# Side-chain edits in a minibinder against an AhpD family alkylhydroperoxidase

The target is an AhpD family alkylhydroperoxidase from Actinomycetes.

Target sequence: MATDHAHAGFDVPAGSDPLGRPVDGSLLGKFIGAAFDGCTSCQDAHLTILVQDAPTTARLVELACVGVQQAMGGLPANLTDLASSDPSSREFRLLVAAGLHEGNDVMWARCAEMAPVERRAAANTAADLLVGLMS

Starting binder: GFELKKRMLRNAVKQYKREGDAEYAILSVEFLTGFIKYMYERGKLSEEEAEELLDMVERIMEDVRRAN

Computed backbone of the complex, before any changes:
Amino acid sequence: MATDHAHAGFDVPAGSDPLGRPVDGSLLGKFIGAAFDGCTSCQDAHLTILVQDAPTTARLVELACVGVQQAMGGLPANLTDLASSDPSSREFRLLVAAGLHEGNDVMWARCAEMAPVERRAAANTAADLLVGLMS
Amino acid sequence: GFELKKRMLRNAVKQYKREGDAEYAILSVEFLTGFIKYMYERGKLSEEEAEELLDMVERIMEDVRRAN
């Protein structure tokens, strides 16, 4: 029987940013679904596109924080501590700290200022956290 | 698993009651709905477990809509 890499897309919230910033929910759902399935090749393919889209990357970071916050009853301090030796990327921690201390708009602006390689680091951390929530 | 998702929903309610941020509450609950459906489709939740979690989701959404 032939197998394929057809991963079920994760159904991300349809709404989004009240300011109307376009988030590519389909791409985001495909990335998260691939991460949940552990398919590194599909995950990487989606991520290469995703990191060119700052609003979609920012949303991914936001969703990871939502999940962690609900699981833990609050955001652990290590996810915002820039001096931490935590496995989370520094880029992820920078965005989360901005959102927590300066506001969501600042986090989105900081994400847009990042190079794609920096957004990739943040997105990989977000994916790792989300995969942990599937346990 | 089921217990983690149940705890996540309870924490979402606690946060909404504490902060009154309807937009965040809706986002949280819609995201958790995606998790519940995905887990059910992958056999990580029984039908009964998924139904219980989705009932919790609906109750939270009703509370948020009624207050806003």

The structures and binding effects described here may be plausible, but all are computed and none is measured.

## Helix 1 and the far end of helix 2

The first variant, N11W in binder helix 1, ranks far lower than the starting design. Asn11 rests against target Gln70 and hydrogen-bonds to its backbone. Tryptophan still touches Gln70 and reaches target Gly73, but the hydrogen bond goes, as do those from binder Gln15 to target Gln69 and Gln70. The bulky ring probably disturbs this polar patch. The template, meaning the best design so far, stays the same.

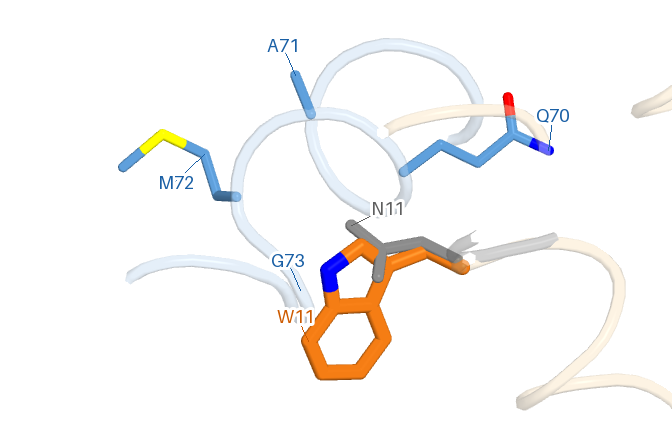
N11W near target Gln70, Ala71, Met72 and Gly73, with the old side chain in gray, the new one in orange and target residues in blue. Here and below, any dashes link polar atoms that lie close in one sampled model; the text follows the consensus of the predictions, so the two can differ.

With Y38A and E41R together in helix 2, predicted affinity rises, and this variant becomes the template. Tyr38 lies against target Ala8, Phe10, Gly33, Phe36 and Met134, hydrogen-bonding to Asp37 and the Gly33 backbone. Alanine keeps only the Phe36 contact, but binder Arg42 now bonds to the backbones of Ala8 and Gly33. Meanwhile, Glu41, which has no steady partner, gives way to an arginine that forms a salt bridge with target Asp11. The arginines may more than repay the loss of the ring, though neither edit can be credited alone.

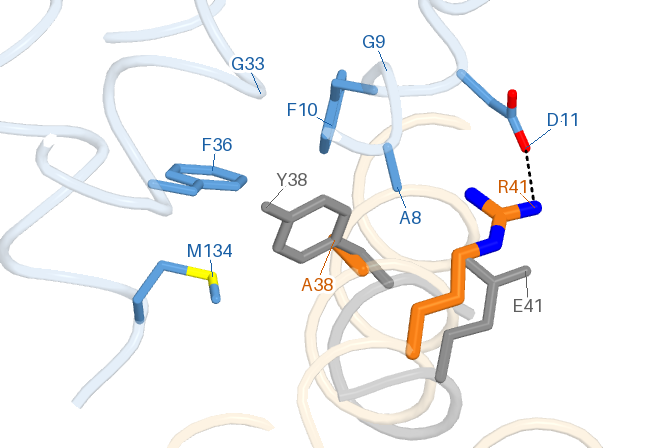
Y38A and E41R with target Ala8, Phe10, Asp11, Gly33, Phe36 and Met134.

Combining N11D with F35M in helix 2 is predicted to be strongly deleterious. Aspartate stays beside target Gln70 but lacks the amide that lets asparagine donate a hydrogen bond to its backbone. Phe35 covers a hydrophobic patch of target Phe10, Phe36, Leu130, Leu133 and Met134, of which methionine reaches only Phe10 and Met134. Either loss could matter, and neither edit is kept.

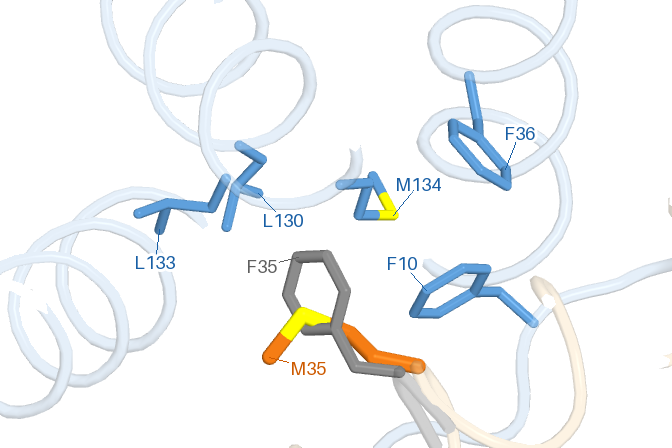
F35M among target Phe10, Phe36, Leu130, Leu133 and Met134.

Next come L4Y in helix 1 and the reversion A38Y, and predicted affinity falls sharply. Tyr4 touches target Ala71 and Leu133 just as leucine does. Tyr38 recovers most of its original contacts, including the bonds to target Gly33 and Asp37, while the salt bridge from binder Arg41 to target Asp11 disappears. The restored ring may interfere with that pairing, but the added bulk at position 4 could also be responsible.

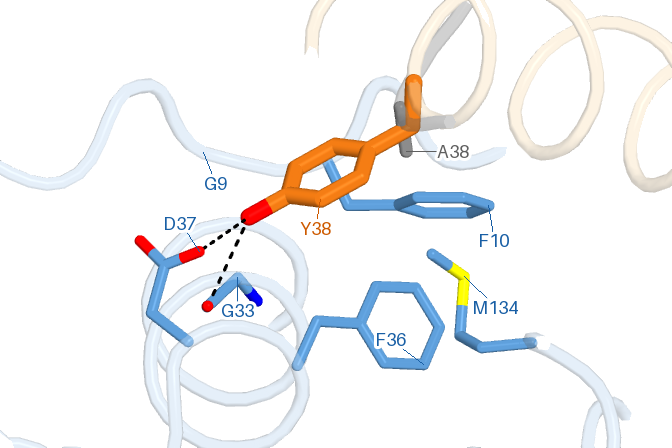
A38Y with target Phe10, Gly33, Phe36, Asp37 and Met134.

M39F, in helix 2, ranks far below the template. Both side chains lean on target Met134, and the only other change is a new contact between binder Phe31 and target Val66, so the contacts do not explain the drop. A rigid ring may simply fit here less well than flexible methionine.

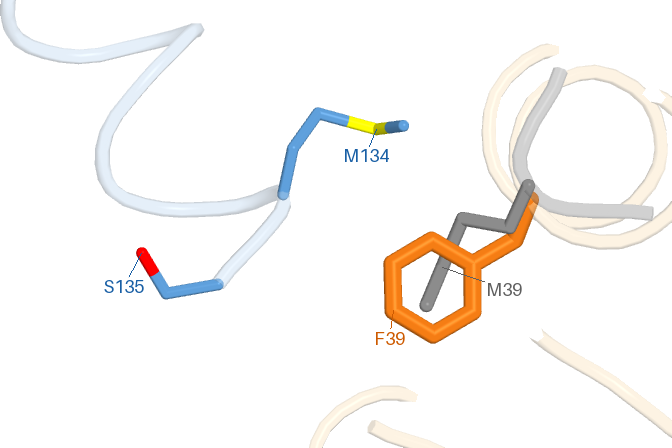
M39F beside target Met134 and Ser135.

N11Q is predicted to be neutral, so the template keeps Asn11. Like tryptophan, glutamine touches target Gln70 and Gly73 and gives up the backbone hydrogen bond. Here, however, binder Ala12 and Gln15 gain hydrogen bonds to Gln70. This suggests that the Asn11 bond is dispensable when the surrounding polar contacts can compensate.

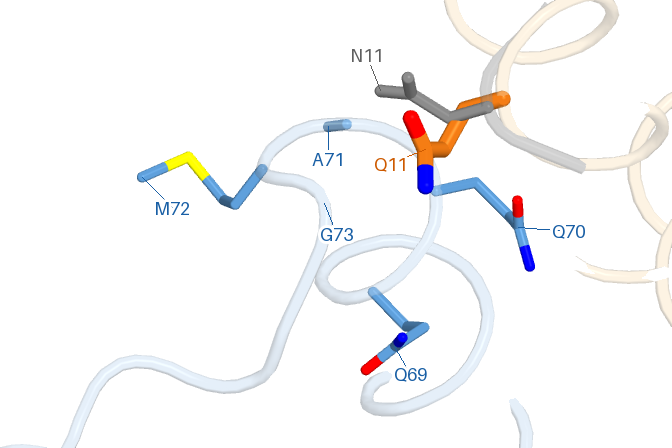
N11Q alongside the target stretch from Gln69 to Gly73.

## The middle of helix 2 and the hydrophobic patch

Predicted affinity increases with F35L, which is carried forward. Leucine retains target Phe36 and Met134 while letting go of Phe10, Leu130 and Leu133. Elsewhere, binder Met8 gains target Leu133, and binder Leu27 and Phe31 both reach target Val66. A plausible reading is that a somewhat smaller hydrophobic side chain lets its neighbours settle closer to the target, so an edit is best judged across the whole interface.

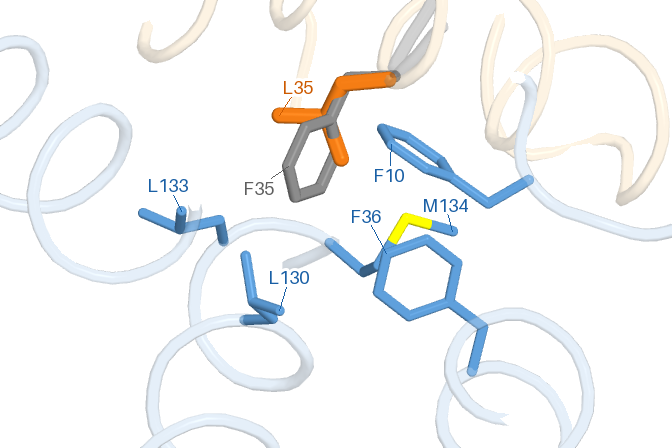
F35L facing target Phe10, Phe36, Leu130, Leu133 and Met134.

A38G ranks lower than this new template. The alanine methyl group now sits against target Phe36 and Met134, whereas glycine only grazes Phe10. Hydrogen bonds from binder Gly1 to target Ser135 and from binder Lys5 to target Leu133 also vanish. Glycine removes a small hydrophobic contact and tends to destabilize helices, and both effects may contribute.

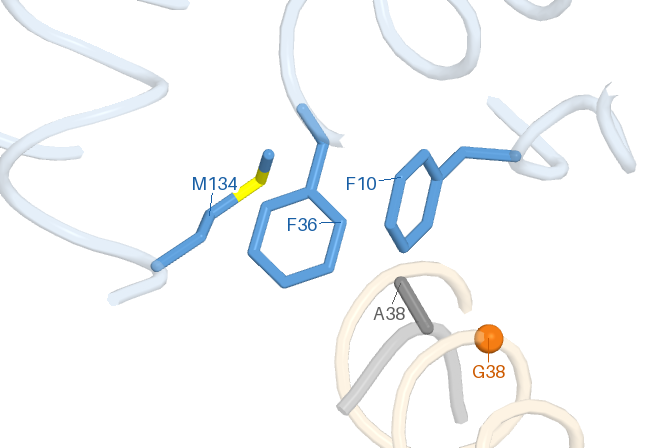
A38G near target Phe10, Phe36 and Met134.

L32I, also in helix 2, is predicted to be beneficial and joins the template. Leu32 makes no lasting contact with the target, but isoleucine rests against target Gln70, as binder Ser28 now does too. Binder Leu35 trades target Met134 for Phe10 and Leu133. Isoleucine has the same size as leucine but branches closer to the backbone, which may put its bulk where Gln70 can use it.

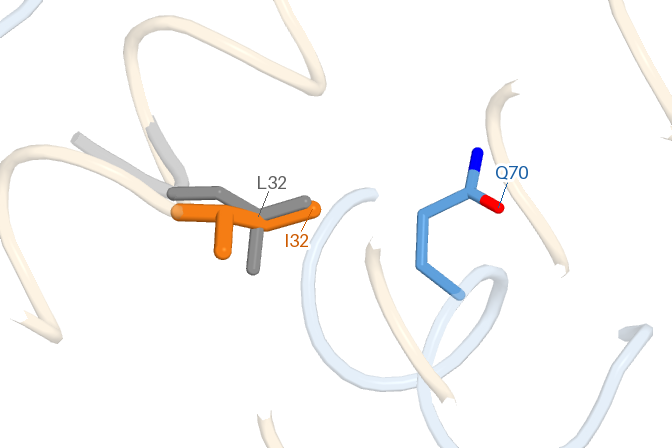
L32I next to target Gln70.

The helix 2 pair E30K and F31L leaves predicted affinity about where it is, and is not adopted. Position 30 touches target Pro13 with either charge. Phe31 spreads over target Phe10, Leu63, Val66, Gly67, Leu130 and Leu133, while leucine holds just Phe10, Leu63 and Val66. Unless the edits offset each other, the ring's longer reach adds little.

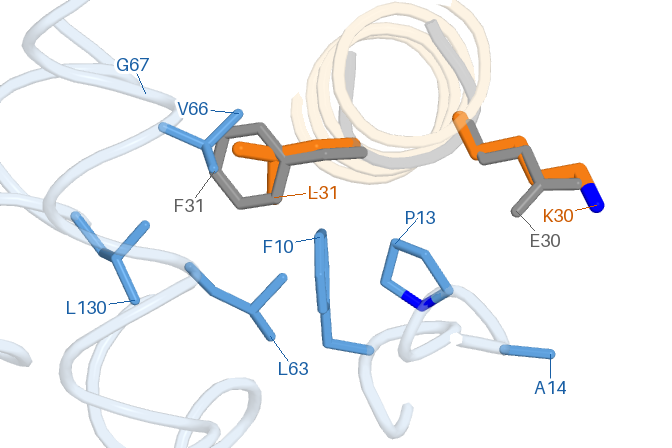
E30K and F31L with target Phe10, Pro13, Leu63, Val66, Gly67 and Leu130.

When A12N in helix 1 is paired with L35V, predicted affinity decreases steeply. Asn12 preserves alanine's backbone hydrogen bond to target Gln70 but loses the close packing there. Valine reaches target Phe10 and falls short of Phe36 and Leu133, both of which leucine touches. Position 35 may have a lower size limit, although crowding at position 12 is an equally possible cause.

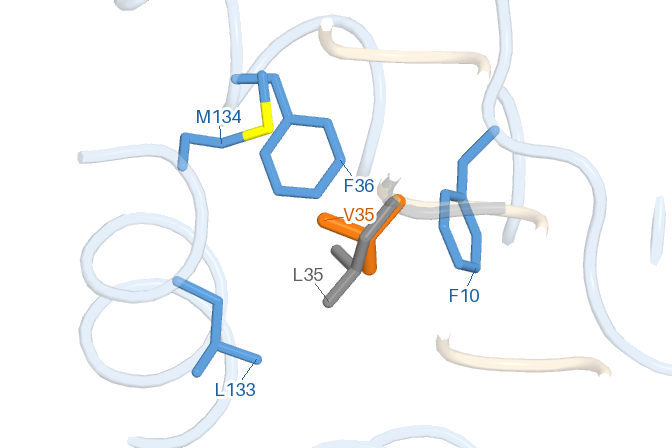
L35V among target Phe10, Phe36, Leu133 and Met134.

F31I ranks about level with the template, which retains Phe31. Of the ring's broad footprint, isoleucine keeps only target Leu63 and Val66. Together with the Leu31 variant, this suggests that hydrophobic cover of those residues is the main job at position 31, and that an aliphatic side chain can do it.

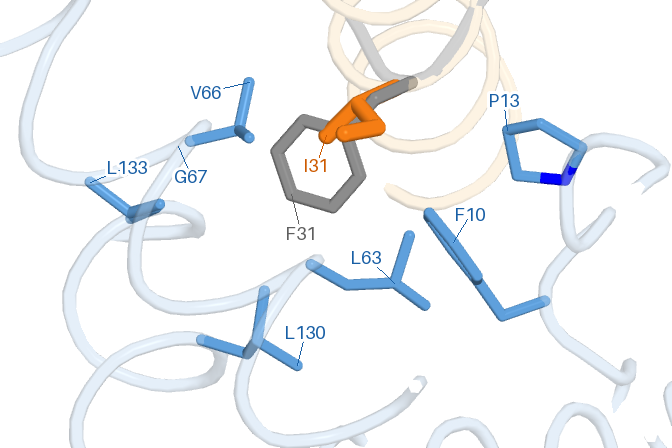
F31I with target Phe10, Leu63, Val66, Gly67, Leu130 and Leu133.

## The rim of the interface and the face of helix 1

R42L, near the end of helix 2, is predicted to be deleterious. Arg42 forms a salt bridge with target Asp37, bonds to the backbones of Ala8 and Gly33, and lies against Phe36. Leucine can supply only the Phe36 contact. Binder Arg41 switches to Asp37, abandoning target Asp11. It appears that each of these aspartates is best served by its own arginine.

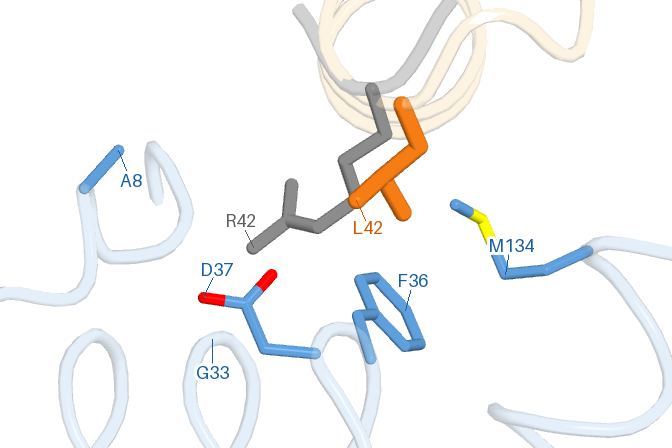
R42L near target Ala8, Gly33, Phe36, Asp37 and Met134.

With M8W in helix 1, predicted affinity falls a long way. Tryptophan meets the same target residues as methionine: Gly67, Gln70, Ala71 and Leu133. The losses lie elsewhere, as binder Leu4 leaves target Ala71, binder Leu27 leaves target Val66, and binder Ser28 loses its hydrogen bond to Gln70. The large ring probably wedges the surfaces apart.

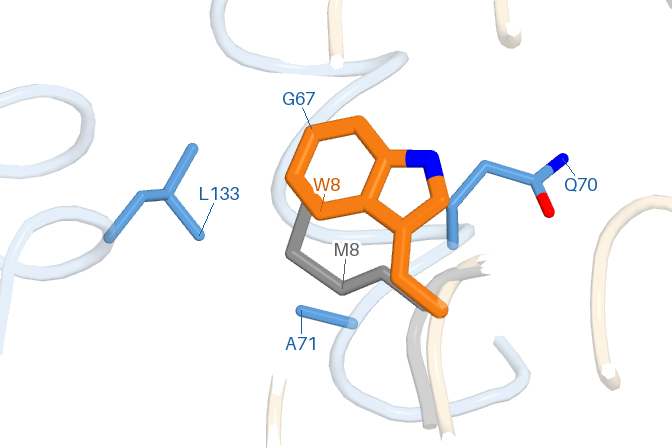
M8W against target Gly67, Gln70, Ala71 and Leu133.

L4A with E30L is predicted to be neutral, and the template is unchanged. Leu4 touches target Ala71, whereas alanine merely brushes Ser135. Leu30 sits on target Pro13 as glutamate does. Both positions look permissive in this pairing, and position 30 has now carried negative, positive and nonpolar side chains in similarly ranked designs.

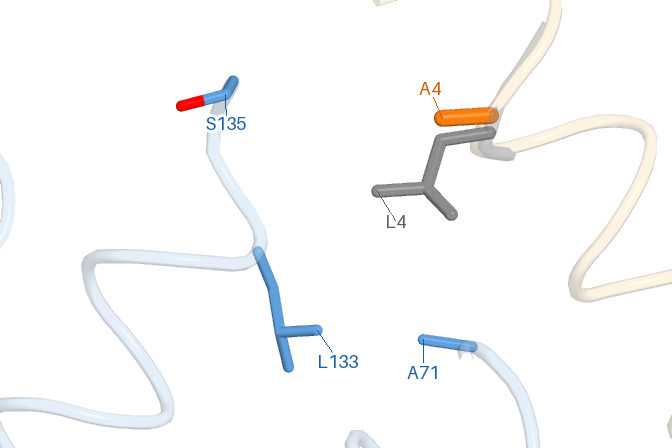
L4A near target Ala71, Leu133 and Ser135.

A variant carrying M39W and K44I, the latter in the loop after helix 2, ranks far lower. Trp39 keeps methionine's contact with target Met134 and adds a hydrogen bond to the Leu133 backbone, while Ile44 settles on Met134, which lysine hardly reaches. However, binder Gly1, Leu4 and Lys5 lose their respective contacts with target Ser135, Ala71 and Leu133. The local gains may come at the price of displacing the start of helix 1. The edits are not separated here, but the result agrees with M39F in disfavoring a ring at position 39.

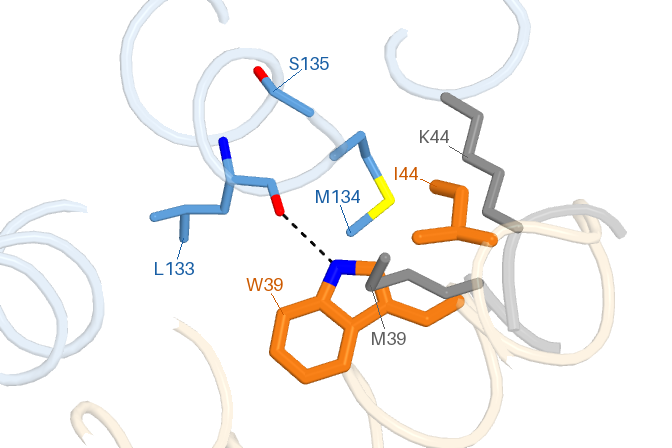
M39W and K44I beside target Leu133, Met134 and Ser135.

N11V together with G34M in helix 2 brings a large decrease in predicted affinity. Valine touches target Gln70 but cannot make asparagine's side-chain hydrogen bond. Met34 presses on target Phe10 and Asp11, which glycine only skims, and binder Phe31 and Leu35 both lose Phe10. Methionine may be intruding between Phe10 and its usual partners, though the share of each edit is unknown.

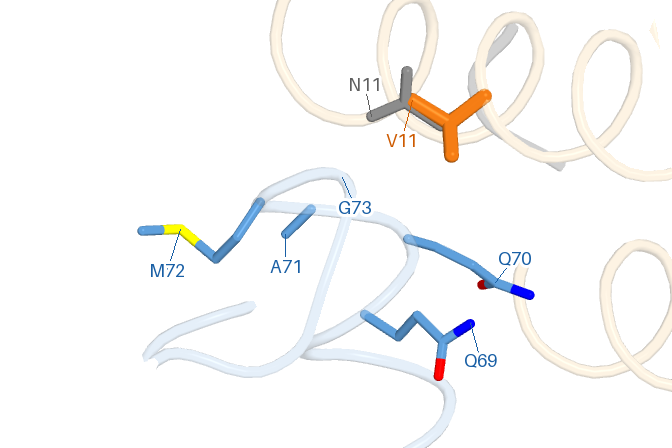
N11V alongside target Gln69, Gln70, Ala71, Met72 and Gly73.

## The interface as a whole

The best design overall carries L32I, F35L, Y38A and E41R. It ranks far higher than the starting binder, and its interface is predicted with confidence.

Final binder: GFELKKRMLRNAVKQYKREGDAEYAILSVEFITGLIKAMYRRGKLSEEEAEELLDMVERIMEDVRRAN

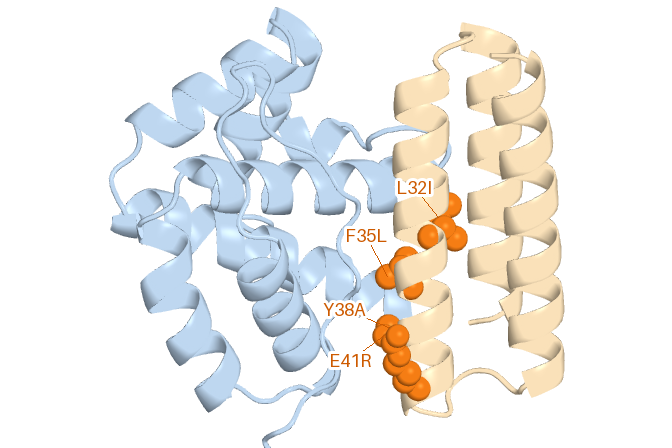
The final complex, with the target in pale blue, the binder in pale orange and the side chains that differ from the start as orange spheres.

Against this target, the predictions favor a hydrophobic center built largely from medium-sized side chains. Binder Met8 lies across target Gly67, Gln70, Ala71 and Leu133; binder Leu35 meets target Phe10, Phe36 and Leu133; and binder Met39 covers target Met134. Position 31 accepts phenylalanine, isoleucine or apparently leucine over target Leu63 and Val66. At position 38, alanine ranks above glycine, and it also comes out ahead of tyrosine in comparisons that include a second edit.

Around that center, the predictions favor enclosing target Gln70 with isoleucine at binder position 32, an amide side chain at 11, and hydrogen bonds from Gln15, Ser28 and the Ala12 backbone. They also favor arginines at binder positions 41 and 42, facing target Asp11 and Asp37, with the more direct evidence for Arg42. Position 30 seems free to vary, and position 4 appears to tolerate alanine.

The changes to avoid, on these predictions, are tryptophan at 8 or 11, an aromatic ring at 39, glycine at 38 and leucine in place of Arg42. Tyr4, Asp11, Val11, Asn12, Met34, Met35, Val35 and Ile44 in the binder also deserve caution, although each appears only as half of a low-ranking pair.